The target is the F subunit of the vacuolar H+-transporting two-sector ATPase from Nitrososphaerota.

Target sequence: MRVVALGSRVFVTSFQLAGMEGVIVESPMDAITHIKRLLNDKDIGLILVSDDISKTMRRELAELRTKKPIPLIFELPAPGSKKESVDYRALLKQILGV

Starting minibinder: NKIKIAIKALKLIKKIRKYIKKLRKKSGGDKEIKEIIELLENILYYLSIAYLIKMAKYIIEEKLGEDEKIKLIKAILLRFEEEEEEEED

Here is the predicted structure of the unmutated complex.
Amino acid sequence: MRVVALGSRVFVTSFQLAGMEGVIVESPMDAITHIKRLLNDKDIGLILVSDDISKTMRRELAELRTKKPIPLIFELPAPGSKKESVDYRALLKQILGV
Amino acid sequence: NKIKIAIKALKLIKKIRKYIKKLRKKSGGDKEIKEIIELLENILYYLSIAYLIKMAKYIIEEKLGEDEKIKLIKAILLRFEEEEEEEED
């Protein structure tokens, strides 16, 4: 199972430092194109999306989640919006299928 | 190989935390130092998440019993929750 981070340069680079794959996106249309491509890759189980991008495409993401429950699309706070805690329990439950 | 990557991420997290503490002692209201601290805190936040994900993948890939996997998951979550509380000082 591969995990891919999708977001701004700071978002993606931070995950790349930990050895994760990432796609840097510059626009919402660029982001949706990459997400659709990643959804067709059988080796990818989880896509981490920066919420400054996901906020611009709520309906598109909801539609994609309905059509393909895997890979999971998990949203994370964008750089600079730090006060929201990550729900580590929810993330792990989805990855582990518990 | 994947456990070695997870250990490297944990070591990097600890080094960044120590460096942030040193920068805060020297800050004295310096705007550039405050901006560097904010950048490092963002990086640390995402590195901690990446480490968690890599540990979860390691647990999935090991041939462990279901009860042992659940115990390890709970232990990892408790450790991250405790470290985040210590960082909020």

All structures and binding outcomes here are computed predictions, and none comes from an experiment.

## Position 60

The first mutant has lysine in place of Ile60, which sits on binder helix 2 against target Ile95 and Leu96. It ranks higher and becomes the incumbent. Lysine keeps the Leu96 contact and hydrogen-bonds to the Ile95 backbone, while binder Ile59 also reaches Leu96. A greasy stem with a polar tip probably suits this spot.

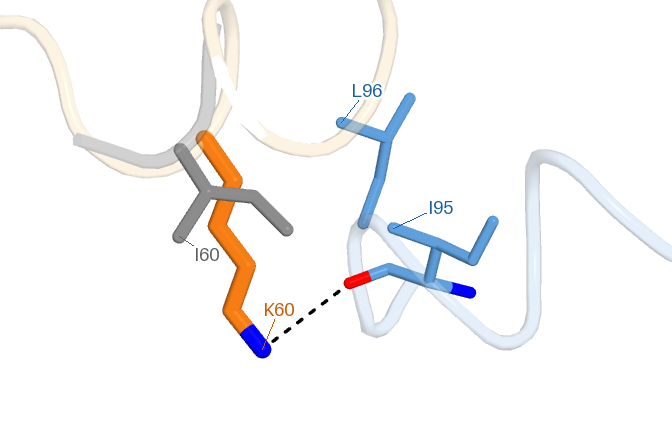
Lysine (orange) in place of Ile60 (gray), with target Ile95 and Leu96 (blue). Dashes in these pictures mark polar contacts in a single prediction; the text follows the consensus of the predictions, so the two can differ.

## Positions 34, 42, 50 and 61

Helix 2 takes glutamate in place of Lys34, aspartate in place of Asn42, glycine in place of Ala50 and aspartate in place of Glu61. Asn42 touches target Pro79 and bonds to the Gly80 backbone, Ala50 meets target Phe15, and the others make little or no contact.

The combination ranks higher, and all four changes carry forward. Asp42 keeps asparagine's contacts and adds a salt bridge to target Lys83, while Gly50 only grazes Phe15. The charge pair may explain the gain, but no mutant isolates it.

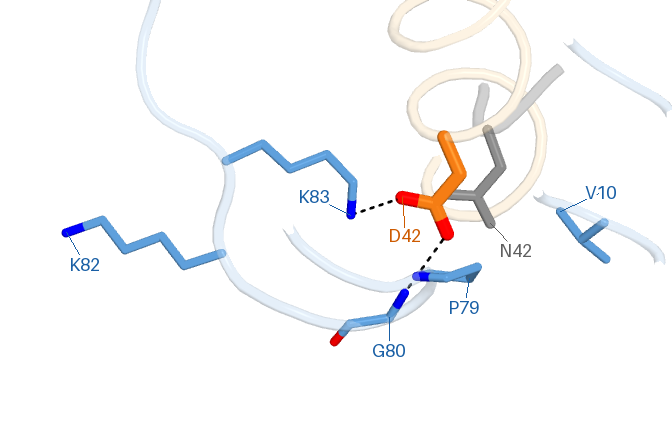
Aspartate in place of Asn42, near target Pro79, Gly80 and Lys83.

## Position 53

Aspartate goes in place of Ile53, which nestles among target Val3, Leu48 and Ile95. This ranks far lower than the incumbent. Of those partners only Ile95 remains, and burying a carboxylate among hydrocarbons is probably costly.

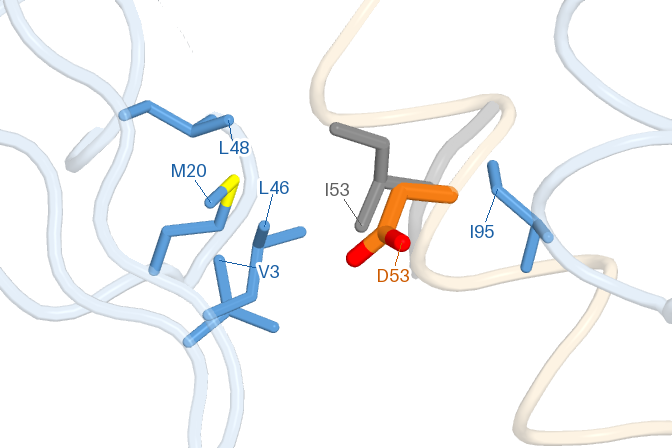
Aspartate in place of Ile53, with target Val3, Leu48 and Ile95.

## Position 49

Valine in place of Ile49 shortens a side chain touching target Phe15, Leu76 and Val86. The mutant ranks lower. Valine holds Phe15 and Val86 but misses Leu76, suggesting that isoleucine's extra carbon provides useful reach.

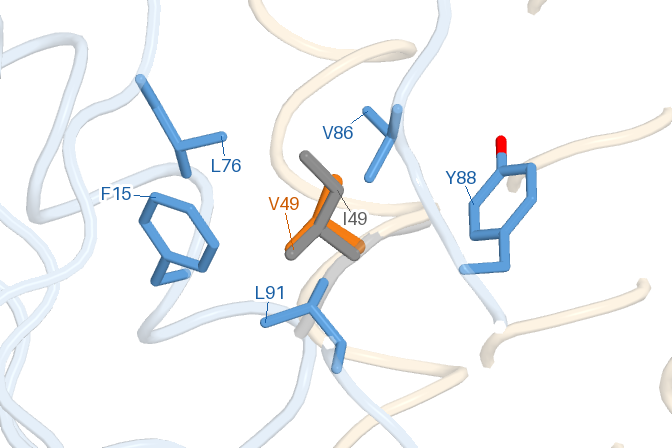
Valine in place of Ile49, with target Phe15, Leu76 and Val86.

## Positions 9, 46, 48 and 57

This mutant combines tyrosine in place of Ala9, methionine in place of Tyr46, leucine in place of Ser48 and leucine in place of Lys57. Tyr46 lies against target Phe11, Ser14, Phe15, Pro79 and Lys83, hydrogen-bonding to the Pro77 and Ala78 backbone. Lys57 bonds to the backbone of target Met1; the other two only skim the surface.

It ranks far lower. Met46 retains most of the packing and Leu57 finds target Val3 and Ile95, but both positions lose their hydrogen bonds. That is a plausible cost, though the changes cannot be separated.

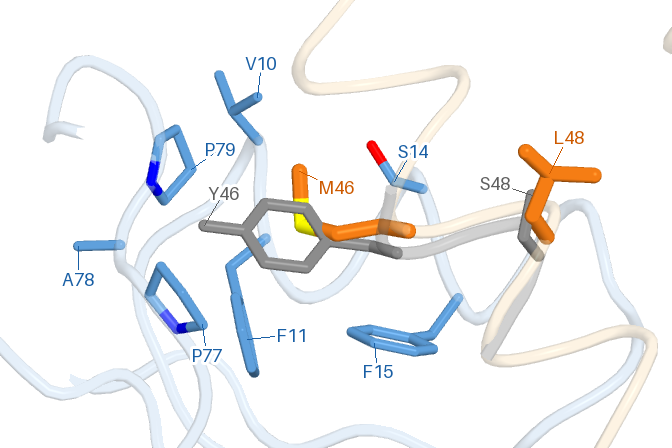
Methionine in place of Tyr46 and leucine in place of Ser48, with target Phe15, Pro77 and Ala78.

## Position 47

With lysine in place of Leu47, which rests on target Leu17 and Ala18, the design ranks lower. Lysine keeps only Leu17, and binder Leu12 loses its own hold on that residue. This small nonpolar patch seems to prefer an uncharged partner.

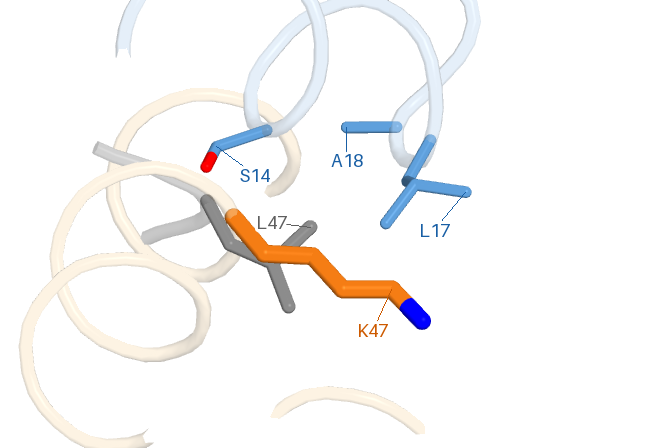
Lysine in place of Leu47, beside target Leu17 and Ala18.

## Position 77

On helix 3, glutamate goes in place of Leu77, a neighbor of target Arg89 and Leu92. The result ranks lower, even though glutamate forms a salt bridge with Arg89 and touches target Tyr88 and Leu92. Binder Ala56 and Phe80 lose contacts, and the bridge may not repay the cost of stripping water from the charge.

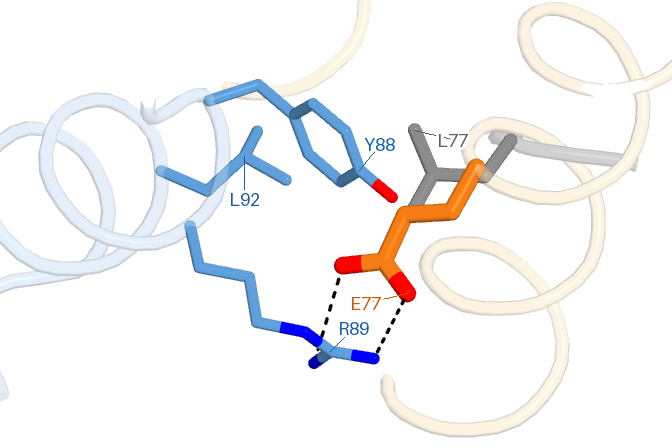
Glutamate in place of Leu77, with target Tyr88, Arg89 and Leu92.

## Positions 5, 45, 46 and 60

Here we have leucine in place of Ile5, isoleucine in place of Tyr45, arginine in place of Tyr46 and glutamate in place of Lys60. Ile5 is peripheral, Tyr45 covers target Pro77, Lys83 and Val86, Tyr46 bridges the target's helix and loop, and Lys60 leans on target Leu96.

Together they rank lower. Arg46 bonds to target Ser14 but gives up the loop backbone, Ile45 misses Pro77, and Glu60 hardly reaches the target. A looser grip on the loop may contribute, though no single change can be blamed.

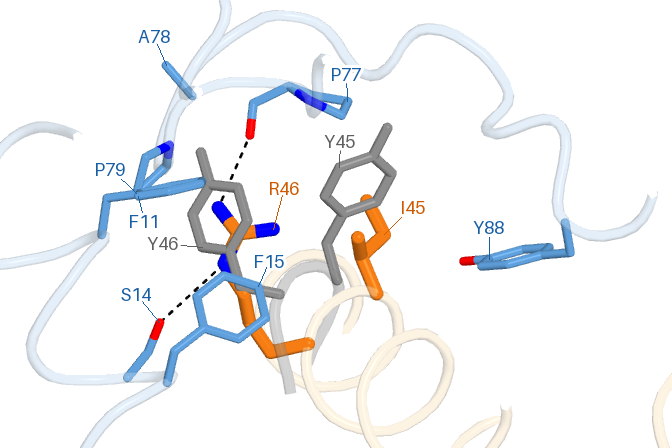
Arginine in place of Tyr46 and isoleucine in place of Tyr45, with target Ser14, Pro77 and Ala78.

## Position 74

Tryptophan in place of Lys74 alters a helix 3 residue that merely brushes target Arg89. This mutant ranks higher and takes over as incumbent. The indole lies against target Arg89, Leu92 and Lys93, and binder Ile70 gains target Val98. The broad ring probably benefits from covering both the leucine and the aliphatic stems of the basic residues.

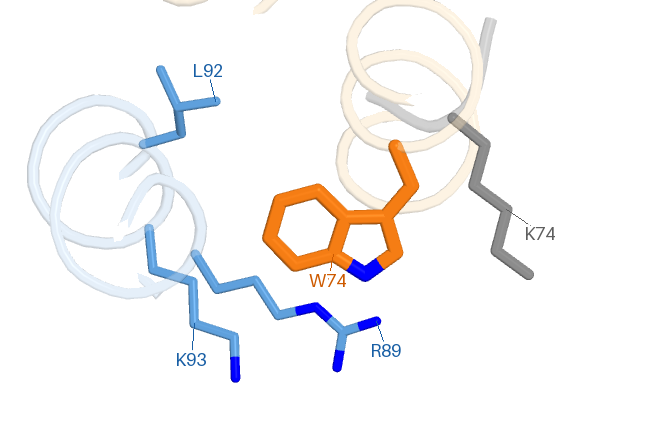
Tryptophan in place of Lys74, with target Arg89, Leu92 and Lys93.

## Positions 12, 73, 74 and 76

The changes are lysine in place of Leu12, serine in place of Ile73, lysine in place of Trp74 and leucine in place of Ile76. Leu12 touches target Leu17, Ile73 meets target Leu92 and Leu96, Trp74 holds the patch just described, and Ile76 has no lasting partner.

The mutant ranks far lower. Neither lysine engages the target, and Ser73 makes only glancing contact. Undoing the tryptophan probably explains part of the drop, given its effect alone; the other lost nonpolar contacts may add to it.

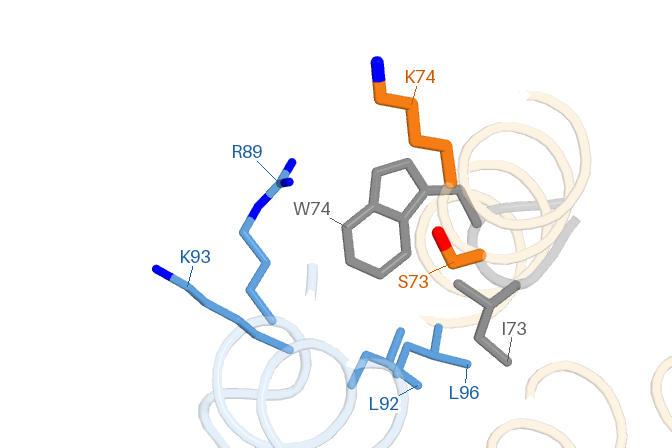
Serine in place of Ile73 and lysine in place of Trp74, with target Arg89, Leu92, Lys93 and Leu96.

## Position 45

Aspartate goes in place of Tyr45, which contacts target Pro77, Lys83 and Val86 and bonds to the Glu84 backbone. It ranks far lower. Aspartate scarcely reaches the loop and loses the hydrogen bond, so tyrosine's length and flat face both seem useful.

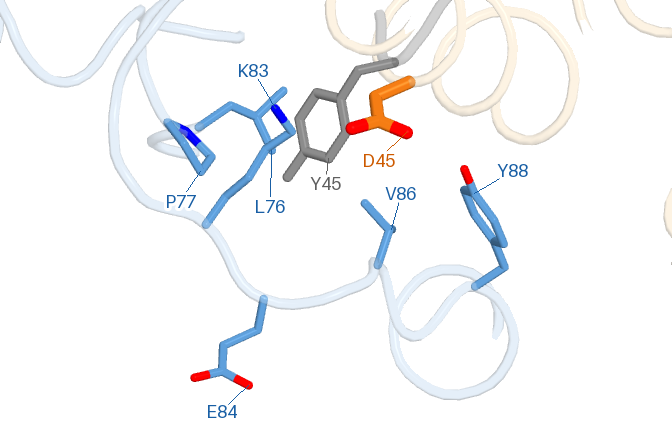
Aspartate in place of Tyr45, with target Pro77, Lys83, Glu84 and Val86.

## Position 52

Alanine in place of Leu52 trims a side chain lying against target Tyr88. This design ranks far lower. Alanine still touches Tyr88, so the local contacts do not explain the fall. Binder Ile59, Ile70 and Ile73 lose contacts near the target's C-terminus, hinting that leucine supports the surrounding packing.

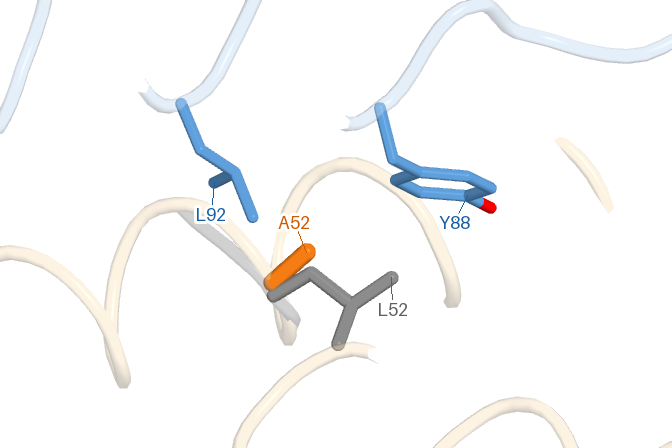
Alanine in place of Leu52, near target Tyr88 and Leu92.

## Position 49 again

Threonine goes in place of Ile49, which now touches target Tyr88 as well as Phe15, Leu76 and Val86. The mutant ranks far lower. Threonine hydrogen-bonds to Tyr88 but loses Leu76 and Val86. Taken with valine, this suggests that the pocket rewards both size and nonpolar character.

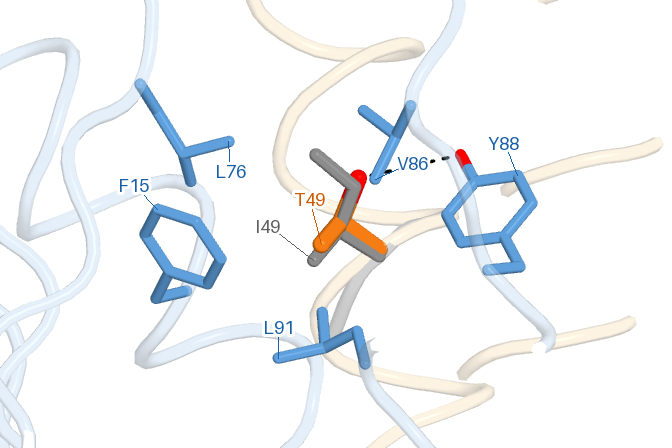
Threonine in place of Ile49, with target Phe15, Leu76, Val86 and Tyr88.

## Position 52 again

Aspartate in place of Leu52 brings a charge beside target Tyr88. It ranks far lower. Asp52 touches target Tyr88 and Leu92, yet binder Tyr45 and Ile49 both lose target Val86. As with alanine, disturbed packing nearby may matter, here perhaps compounded by a partly buried charge.

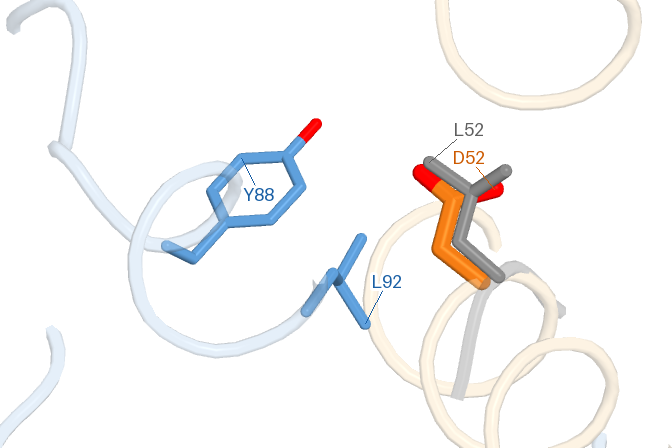
Aspartate in place of Leu52, near target Tyr88 and Leu92.

## Position 46

Glycine in place of Tyr46 removes the ring spanning target Phe11, Phe15 and the loop around Pro77. The design ranks far lower. The binder shifts position, with Leu39 losing target Val10 and Asp42 losing target Pro79 and Gly80. Tyrosine appears to anchor this end of the interface, and glycine may also loosen the helix.

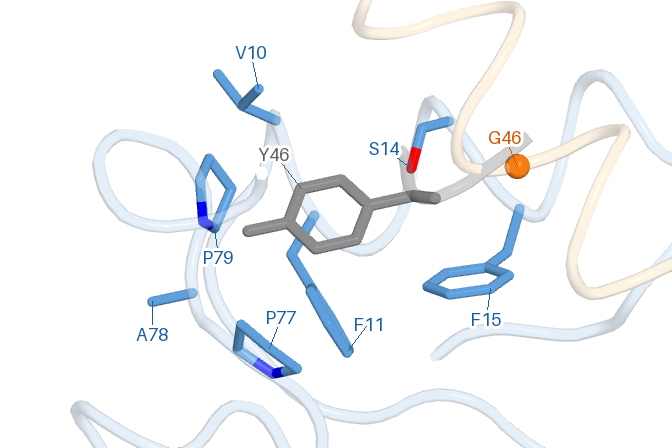
Glycine in place of Tyr46, with target Phe11, Phe15, Pro77 and Pro79.

## Position 59

Leucine goes in place of Ile59, which touches target Leu96. The mutant ranks lower. Leu59 makes no consistent contact, and binder Trp74 loses target Leu92 and Lys93. Since the side chains are isomers, branching probably makes the difference.

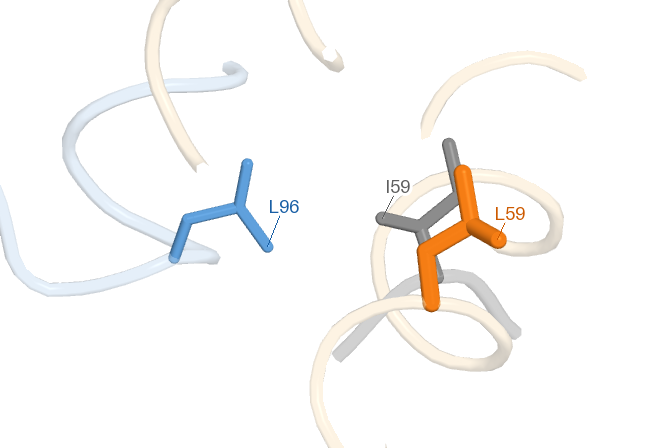
Leucine in place of Ile59, near target Leu96.

## What the target wants

The best design carries Glu34, Asp42, Gly50, Lys60, Asp61 and Trp74. It ranks far higher than the start, and its interface is predicted with confidence.

Final sequence: NKIKIAIKALKLIKKIRKYIKKLRKKSGGDKEIEEIIELLEDILYYLSIGYLIKMAKYIKDEKLGEDEKIKLIWAILLRFEEEEEEEED

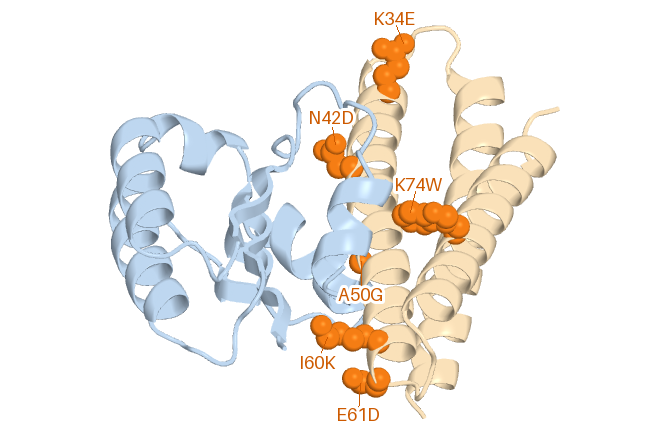
The final complex, with the target pale blue, the binder pale orange and side chains that differ from the start as orange spheres.

The predictions favor a nonpolar face on binder helix 2, with Ile49 and Ile53 filling hydrophobic pockets and Leu47, Leu52 and Ile59 in support. They favor tyrosines at binder positions 45 and 46, which combine ring packing with hydrogen bonds to the target's loop backbone. On helix 3, Trp74 and Leu77, probably with Ile73, suit the target's C-terminal helix.

Charge appears to fit at the ends of the binding face, as with binder Lys60 and possibly Asp42. The predictions argue against shrinking the core side chains or making them polar, even when that buys a new hydrogen bond or salt bridge.